Client: What surface of the target does the binder cover?

Consultant: Several strands and the neighbouring loops of a DUF1850 domain-containing protein from Bacillota. It is a patch of aromatic and other hydrophobic side chains, bordered by charged residues and exposed backbone.

Client: Here is the target: MIIAAAVVVLPRSGYYLTLRNRDTGEVYARYKMGEGDRFSVTFIHSVNKYPLTDTYEIENKTIYVEETTYCSFGAGVQTELNPGETLSKVYIDRPDYQGWAMVIGNIHQDRTNVGYIVGTVSDHVLNVNGEDVSLRDLCGKNAPVRFNYEFWLV

And here is the starting minibinder, 69 residues long: QNLEVTVDEDGNITDYKYEDDGVTIVSMKAEIRRIKDLDSGDEYYLYFVDLTDKDGNIIPFHFIVKIER

In silico complex, binder last:
Amino acid sequence: MIIAAAVVVLPRSGYYLTLRNRDTGEVYARYKMGEGDRFSVTFIHSVNKYPLTDTYEIENKTIYVEETTYCSFGAGVQTELNPGETLSKVYIDRPDYQGWAMVIGNIHQDRTNVGYIVGTVSDHVLNVNGEDVSLRDLCGKNAPVRFNYEFWLV
Amino acid sequence: QNLEVTVDEDGNITDYKYEDDGVTIVSMKAEIRRIKDLDSGDEYYLYFVDLTDKDGNIIPFHFIVKIER
């Protein structure tokens, strides 16, 4: 039945968050995402030795950084904020960190073509669609990973 | 990630060094903010650093430096 084949193709086609090798264009993974959906990248800051998370949101088919999370502060902090930004705190209870973290929110800056170089000593961990994904496992150590939000016919 | 920065006494970035073979950095944008930890009383500089390479890729860094006094 032709209608059944069209239905199968249509549900998978659409916009995806893609992870690519910046230099070769090789696609490491795709994740179906829509407006208002978020993903995050967590890594250990080499200077401070504490976890740091960049949280991104899909808005008007564009990747924006909206929050940054900084571990290792006490229950409260004061800091300077850009106009429109927010300051909050969150308690993190994960195997790699238990404690308070400072959150700067509502950053809303364009991050088209945002990328990371996957760490060799400490990993970069993507959280997307509720799943933690090791970028070292997915892409390899030292991989130059670039994030894009793009349409795929699949 | 091998970003090193040099800061002055006011916390401003005065120089940087980025080591990554095959990457040419054409610009750096940095924001600096002061943090006070209300539990310990310690103060810090928080740096938001975006490096942009020649292809327009953005490589974000964040780091925190304790103010020693």

How do they meet?

Consultant: Binder I35, Y44, L46, F48 and I64 lie against a patch formed by target Y70, F73, V77, M102 and I104. On one side, binder R34, K36 and L38 hydrogen-bond through their backbone to the target's G76 to T79 stretch. On the other, binder I58 pairs with the backbone of target N113 and G115. Every structure and change in binding here is a computational prediction, not an observation. Each step is compared with the incumbent, the best design so far.

Client: What happens with E31R+F48Q?

Consultant: The design is more likely to bind, by the model, and becomes the incumbent. Binder E31 hydrogen-bonds to target N82; the arginine lies against N82 and hydrogen-bonds to Q109. F48 rests on target Y70 and I104, whereas the glutamine only grazes Q109 and R111. Removing a negative charge near target E85 may help, as may a polar residue near R111, but neither swap can take the credit alone.

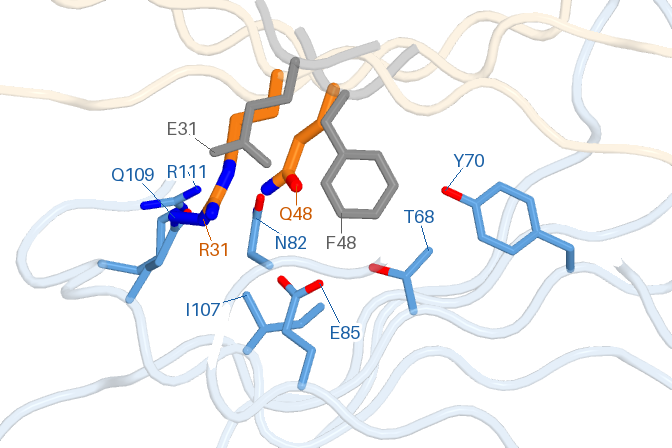
E31R+F48Q near target Y70, N82, E85, Q109 and R111, with old side chains gray, new ones orange and target residues blue. Only one of the repeated predictions is pictured each time, with dashes for its possible hydrogen bonds; a bond that most other predictions lack is treated as absent in the text.

Client: And R34L?

Consultant: The model finds it about as likely to bind, so the incumbent stays. Binder position 34 hydrogen-bonds to target T79 through its backbone, which leucine does just as arginine does. The side chain seems to contribute little.

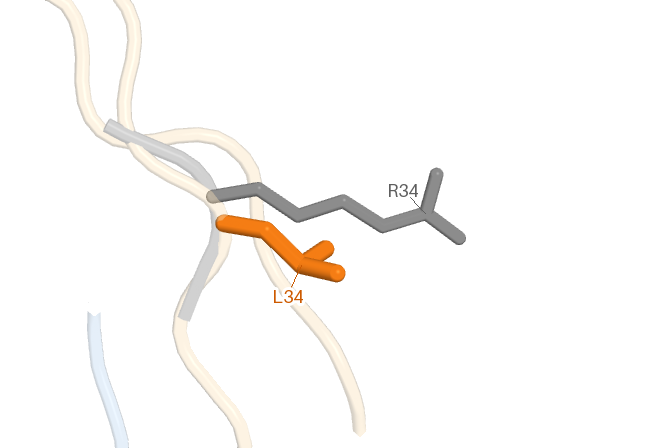
R34L, with no target residue close enough to be drawn.

Client: What about I59A?

Consultant: By the model, it is more likely to bind, and it is carried forward. The isoleucine only brushes target R22 and G115, and the alanine only G115. Elsewhere, binder R33 and D37 gain hydrogen bonds to the backbone of target E80 and G74. The local contacts don't explain the gain, though a smaller residue may let this strand settle more comfortably.

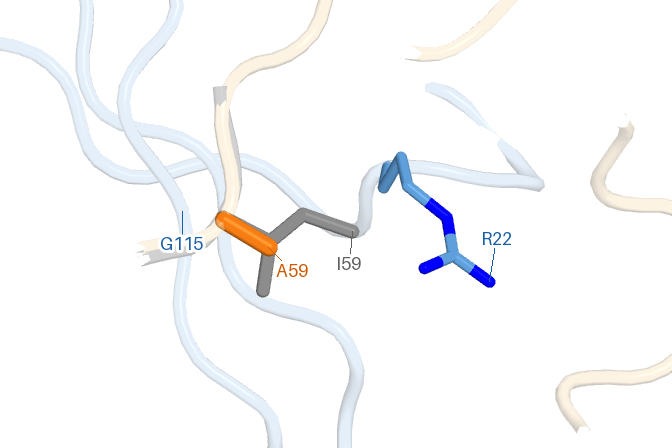
I59A beside target R22 and G115.

Client: How does F63Q+I64L fare?

Consultant: Predicted binding is essentially unchanged, and the pair is left behind. Binder position 63 hardly meets target H45 with either side chain. I64 contacts target Y70 and F73, while leucine keeps only F73. Binder D37 and D39 lose hydrogen bonds to the target's G74 and A75 backbone, and N57 gains one to target R146, so the changes may offset one another.

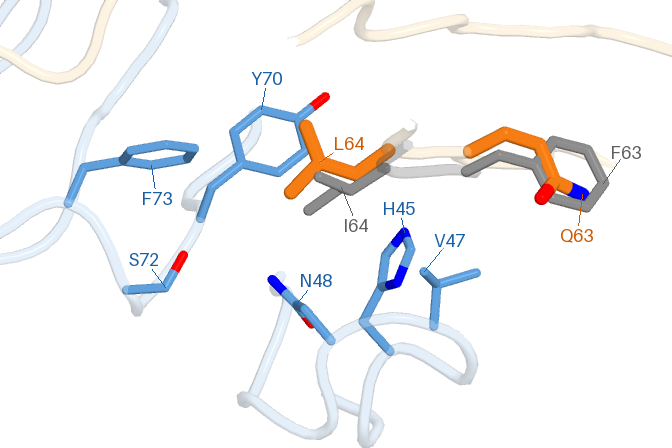
F63Q+I64L near target H45, V47, Y70 and F73.

Client: What does D20N do?

Consultant: It leaves the design less likely to bind, by the model. Binder D20, in a loop, forms a salt bridge with target R22; neutral asparagine merely skims R22 and I117. The hydrogen bond from binder D37 to target G74 also goes. One swap cannot show whether either loss is the cause.

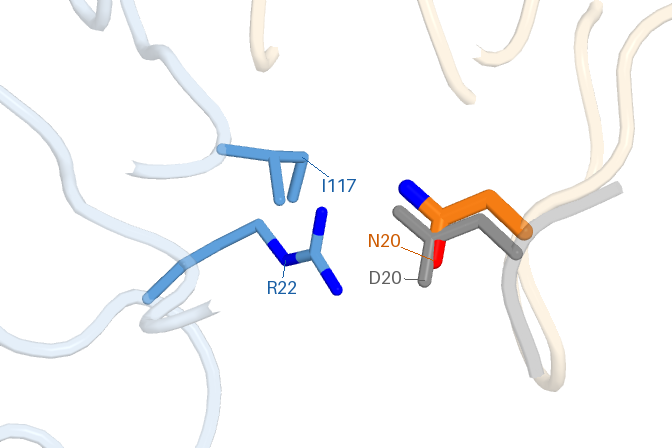
D20N beside target R22 and I117.

Client: And R31Q?

Consultant: The model sees no real difference. In the current incumbent, binder R31 has only a glancing contact with target N82, and glutamine is similarly marginal against N82 and Q109. The positive charge appears dispensable.

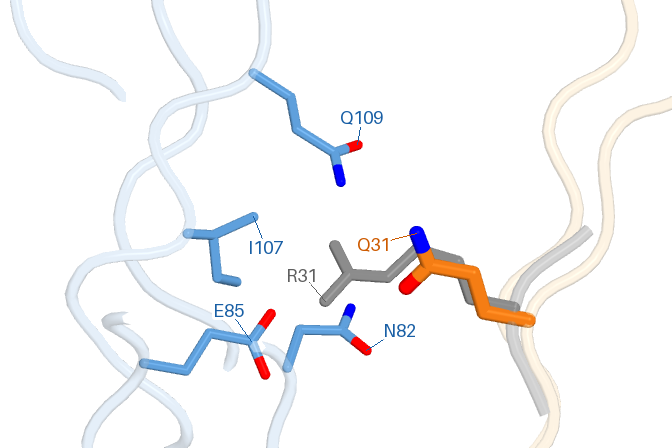
R31Q near target N82, E85, I107 and Q109.

Client: What about R31T?

Consultant: Binding is again about as likely, by the model. The short, branched threonine grazes target N82 much as arginine does, suggesting that reach matters little here. R31 stays.

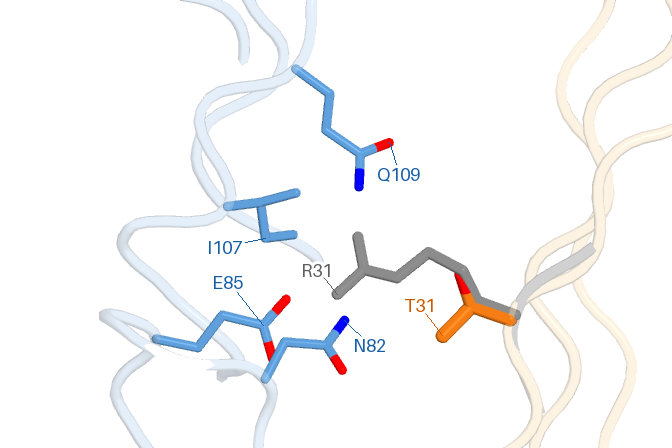
R31T with target N82, E85, I107 and Q109.

Client: How about D20E+N57Q?

Consultant: That pair is less likely to bind, according to the model. Binder E20 keeps the salt bridge to target R22. Binder N57 lies against R22, and the longer glutamine also reaches target N113, G115 and R146. Extra contact evidently need not help. Either lengthened side chain could fit awkwardly, but the contacts don't reveal which.

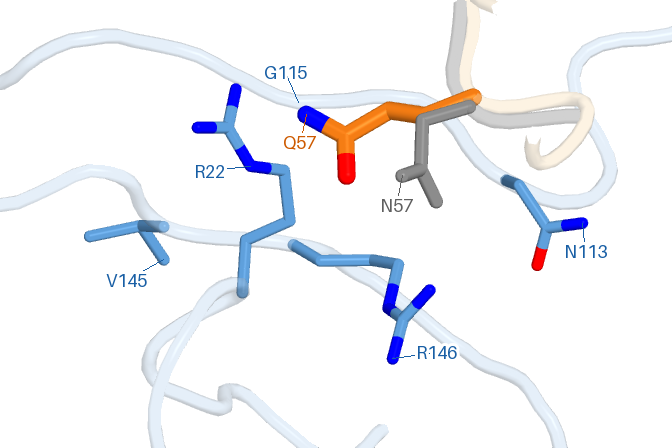
N57Q among target R22, N113, G115 and R146.

Client: What comes of I35V?

Consultant: It is a draw in the model, so isoleucine remains. Binder I35 contacts target F73, V77 and M102; valine keeps F73 and V77 and trades M102 for T79. Binder L46 also picks up F73. This hydrophobic patch seems to accept either branched side chain.

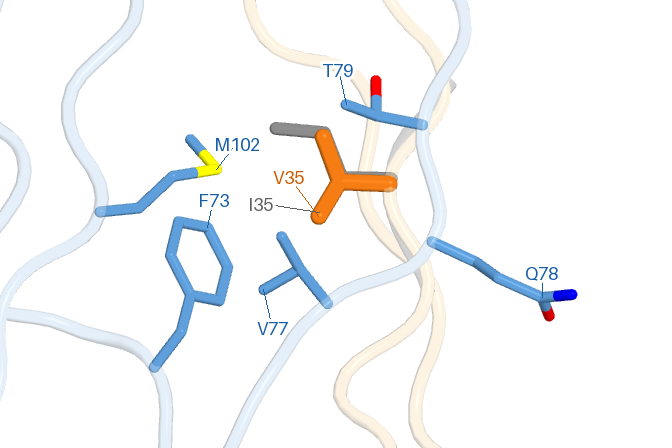
I35V against target F73, V77, T79 and M102.

Client: And A59V?

Consultant: The model rates it less likely to bind. Both residues make only faint contact with target G115, so the contacts offer little explanation. Still, alanine now outperforms both isoleucine and valine, which suggests that a bulkier, beta-branched residue suits binder position 59 poorly.

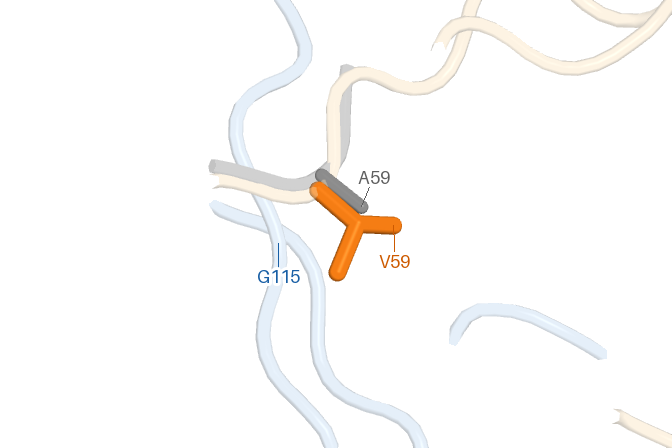
A59V beside target G115.

Client: What happens with D20P?

Consultant: The likelihood of binding holds level, by the model, and D20 is kept. Proline gives up the salt bridge to target R22 and just brushes I117, while binder N57 gains a hydrogen bond to target R146. So the bridge is not essential, and its loss alone cannot explain the D20N result. Proline might compensate by stiffening the loop.

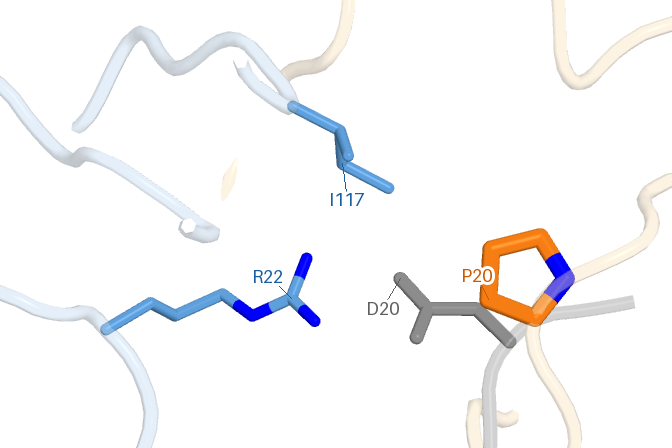
D20P near target R22 and I117.

Client: And R31L?

Consultant: Once more, predicted binding hardly moves. Leucine, like arginine, scarcely reaches target N82. With charged, polar and hydrophobic residues all tolerated at binder position 31, the gain in the first step plausibly comes from removing the glutamate, from F48Q, or from both.

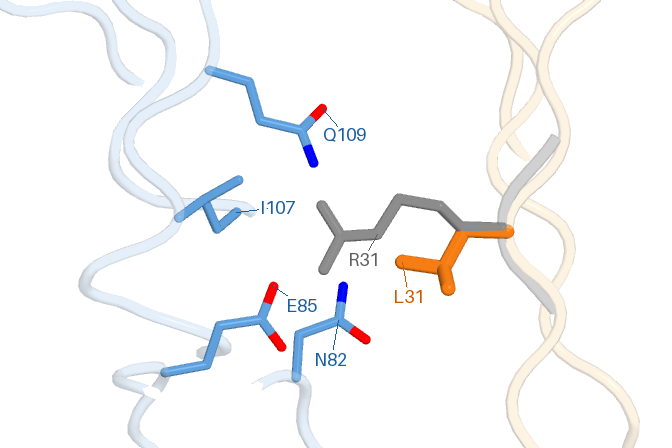
R31L near target N82, E85, I107 and Q109.

Client: What does L46S do?

Consultant: By the model, the design becomes less likely to bind. Binder L46 sits against the ring of target Y70, which serine can hardly reach. A small polar side chain probably leaves this hydrophobic spot poorly covered.

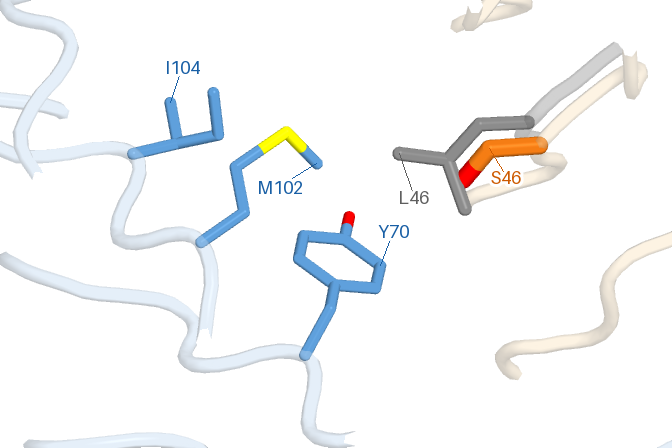
L46S facing target Y70, M102 and I104.

Client: How does N57L+H62M turn out?

Consultant: It is less likely to bind, by the model. Binder L57 keeps target R22 and adds N113, V114 and R146. Binder H62 contacts target L52, D54 and T68, with a side-chain hydrogen bond to D54 and a backbone one to H45. Methionine still touches D54 and T68 but loses L52 and both bonds. Losing that polar anchoring is a plausible cause, though leucine between the target's arginines could also be responsible.

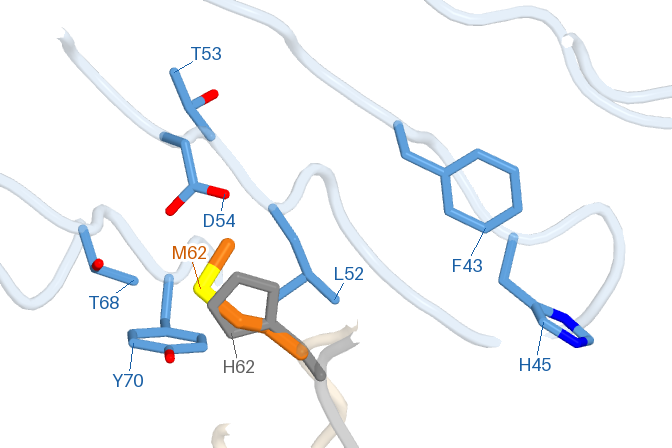
H62M among target H45, L52, D54, T68 and Y70.

Client: What about Y44L?

Consultant: The model makes it far less likely to bind. Leucine still contacts target F73, as the tyrosine does, but the surroundings shift. Binder D37 and L38 lose their hydrogen bonds to the backbone of target G74 and G76, and binder I35 moves from target M102 to Y70. The aromatic ring may both suit F73 and brace the binder against that target loop.

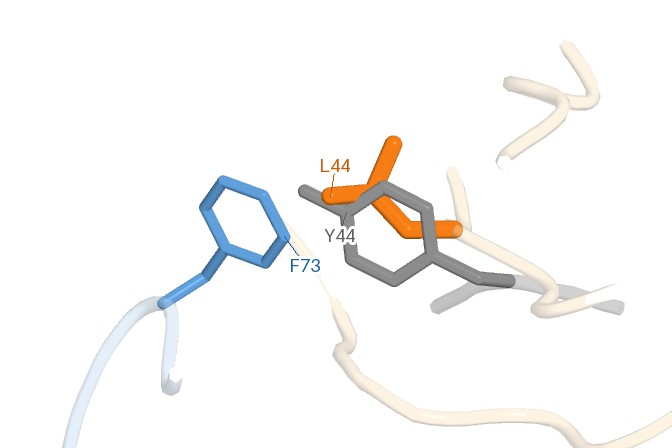
Y44L beside target F73.

Client: And L46E?

Consultant: Binding becomes far less likely, by the model, which cannot place this binder reliably, so there are no new contacts to trust. The swap replaces the leucine on target Y70 with a charge. Burying a carboxylate is costly, and together with the serine result this suggests that binder position 46 needs to be hydrophobic.

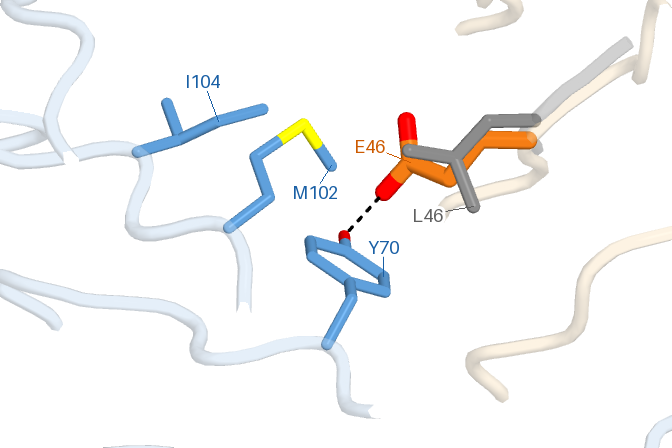
L46E with target Y70, M102 and I104.

Client: What happens with R33W?

Consultant: This design is more likely to bind, by the model, and takes over as the incumbent. Binder R33 forms a salt bridge with target E85, hydrogen-bonds to the E80 backbone and touches I104. Tryptophan gives up the bridge and the E80 bond, but hydrogen-bonds to E85 and lies against both E85 and I104. Nearby, binder R31, I35 and L46 gain contacts with target I107, T79 and F73, respectively. The indole probably suits this boundary because it offers a broad hydrophobic face along with a hydrogen-bond donor.

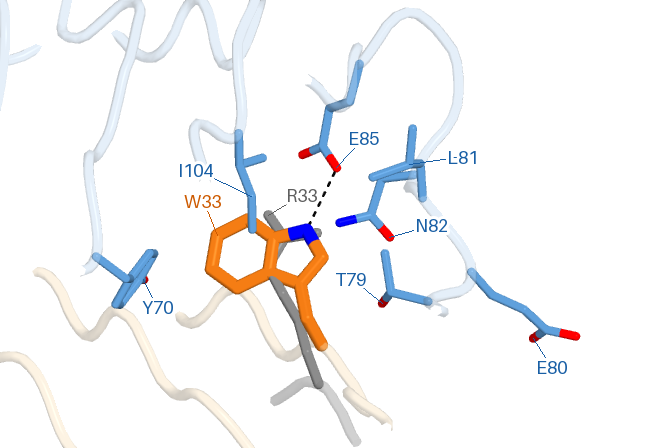
R33W near target E80, N82, E85 and I104.

Client: How about L46I+F63T?

Consultant: The model calls it about even, and the incumbent stands. Binder I46 contacts target Y70 and F73 just as leucine does, consistent with a need for hydrophobic bulk. T63 only skims target H45 and V47, much as phenylalanine skims H45. Binder H62 gains a hydrogen bond to target Y70, while I64 loses contact with that ring.

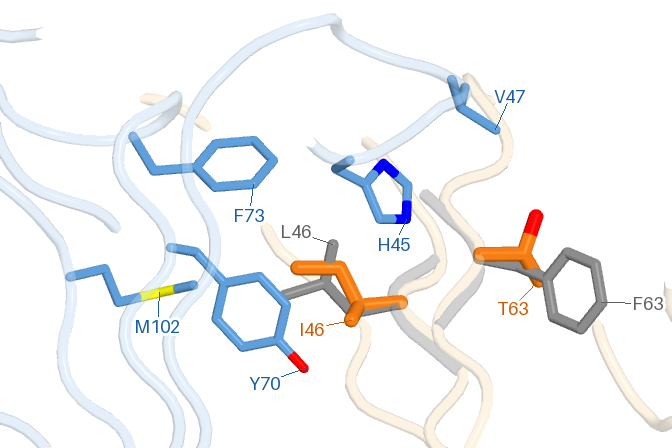
L46I+F63T near target H45, V47, Y70 and F73.

Client: Which design is best overall?

Consultant: The one carrying E31R+R33W+F48Q+I59A. By the model, it is far more likely to bind than the start, and its interface is predicted with confidence. Its sequence is: QNLEVTVDEDGNITDYKYEDDGVTIVSMKARIWRIKDLDSGDEYYLYQVDLTDKDGNIAPFHFIVKIER

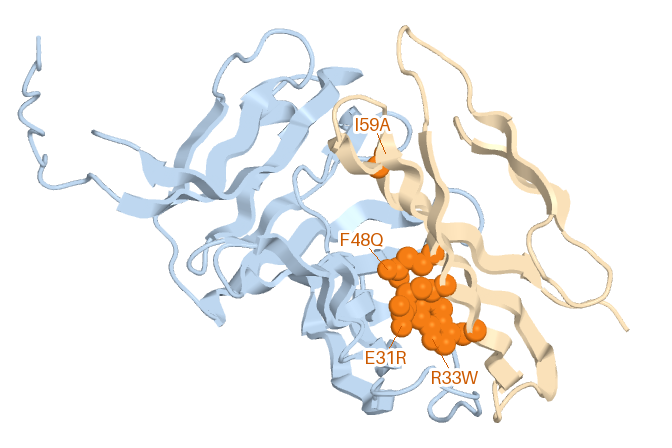
The whole final complex, with the target pale blue, the binder pale orange and the side chains that differ from the start as orange spheres.

Client: So what does this target want from a binder?

Consultant: The predictions favor hydrophobic cover over the target's Y70, F73, V77, M102 and I104 patch. On the binder, that means tyrosine at 44, leucine or probably isoleucine at 46, and isoleucine or valine at 35. At the patch's edge, they favor tryptophan at 33, which meets both target I104 and E85.

Around that core, the best model keeps backbone hydrogen bonds from binder R34, K36 and L38 to the target's G76 to T79 stretch, and from I58 to target N113 and G115, with small alanine preferred at 59. It also has polar partners for target charges: binder H62 for D54, Q48 and D50 for R111, and N57 for R146, although none of these is tested alone. Binder positions 31, 34 and apparently 63 are more forgiving.

The predictions argue most strongly against a negative charge at binder position 46 and leucine in place of Y44. They also disfavor serine at 46, beta-branched residues at 59, asparagine at 20, and the pairs D20E+N57Q and N57L+H62M.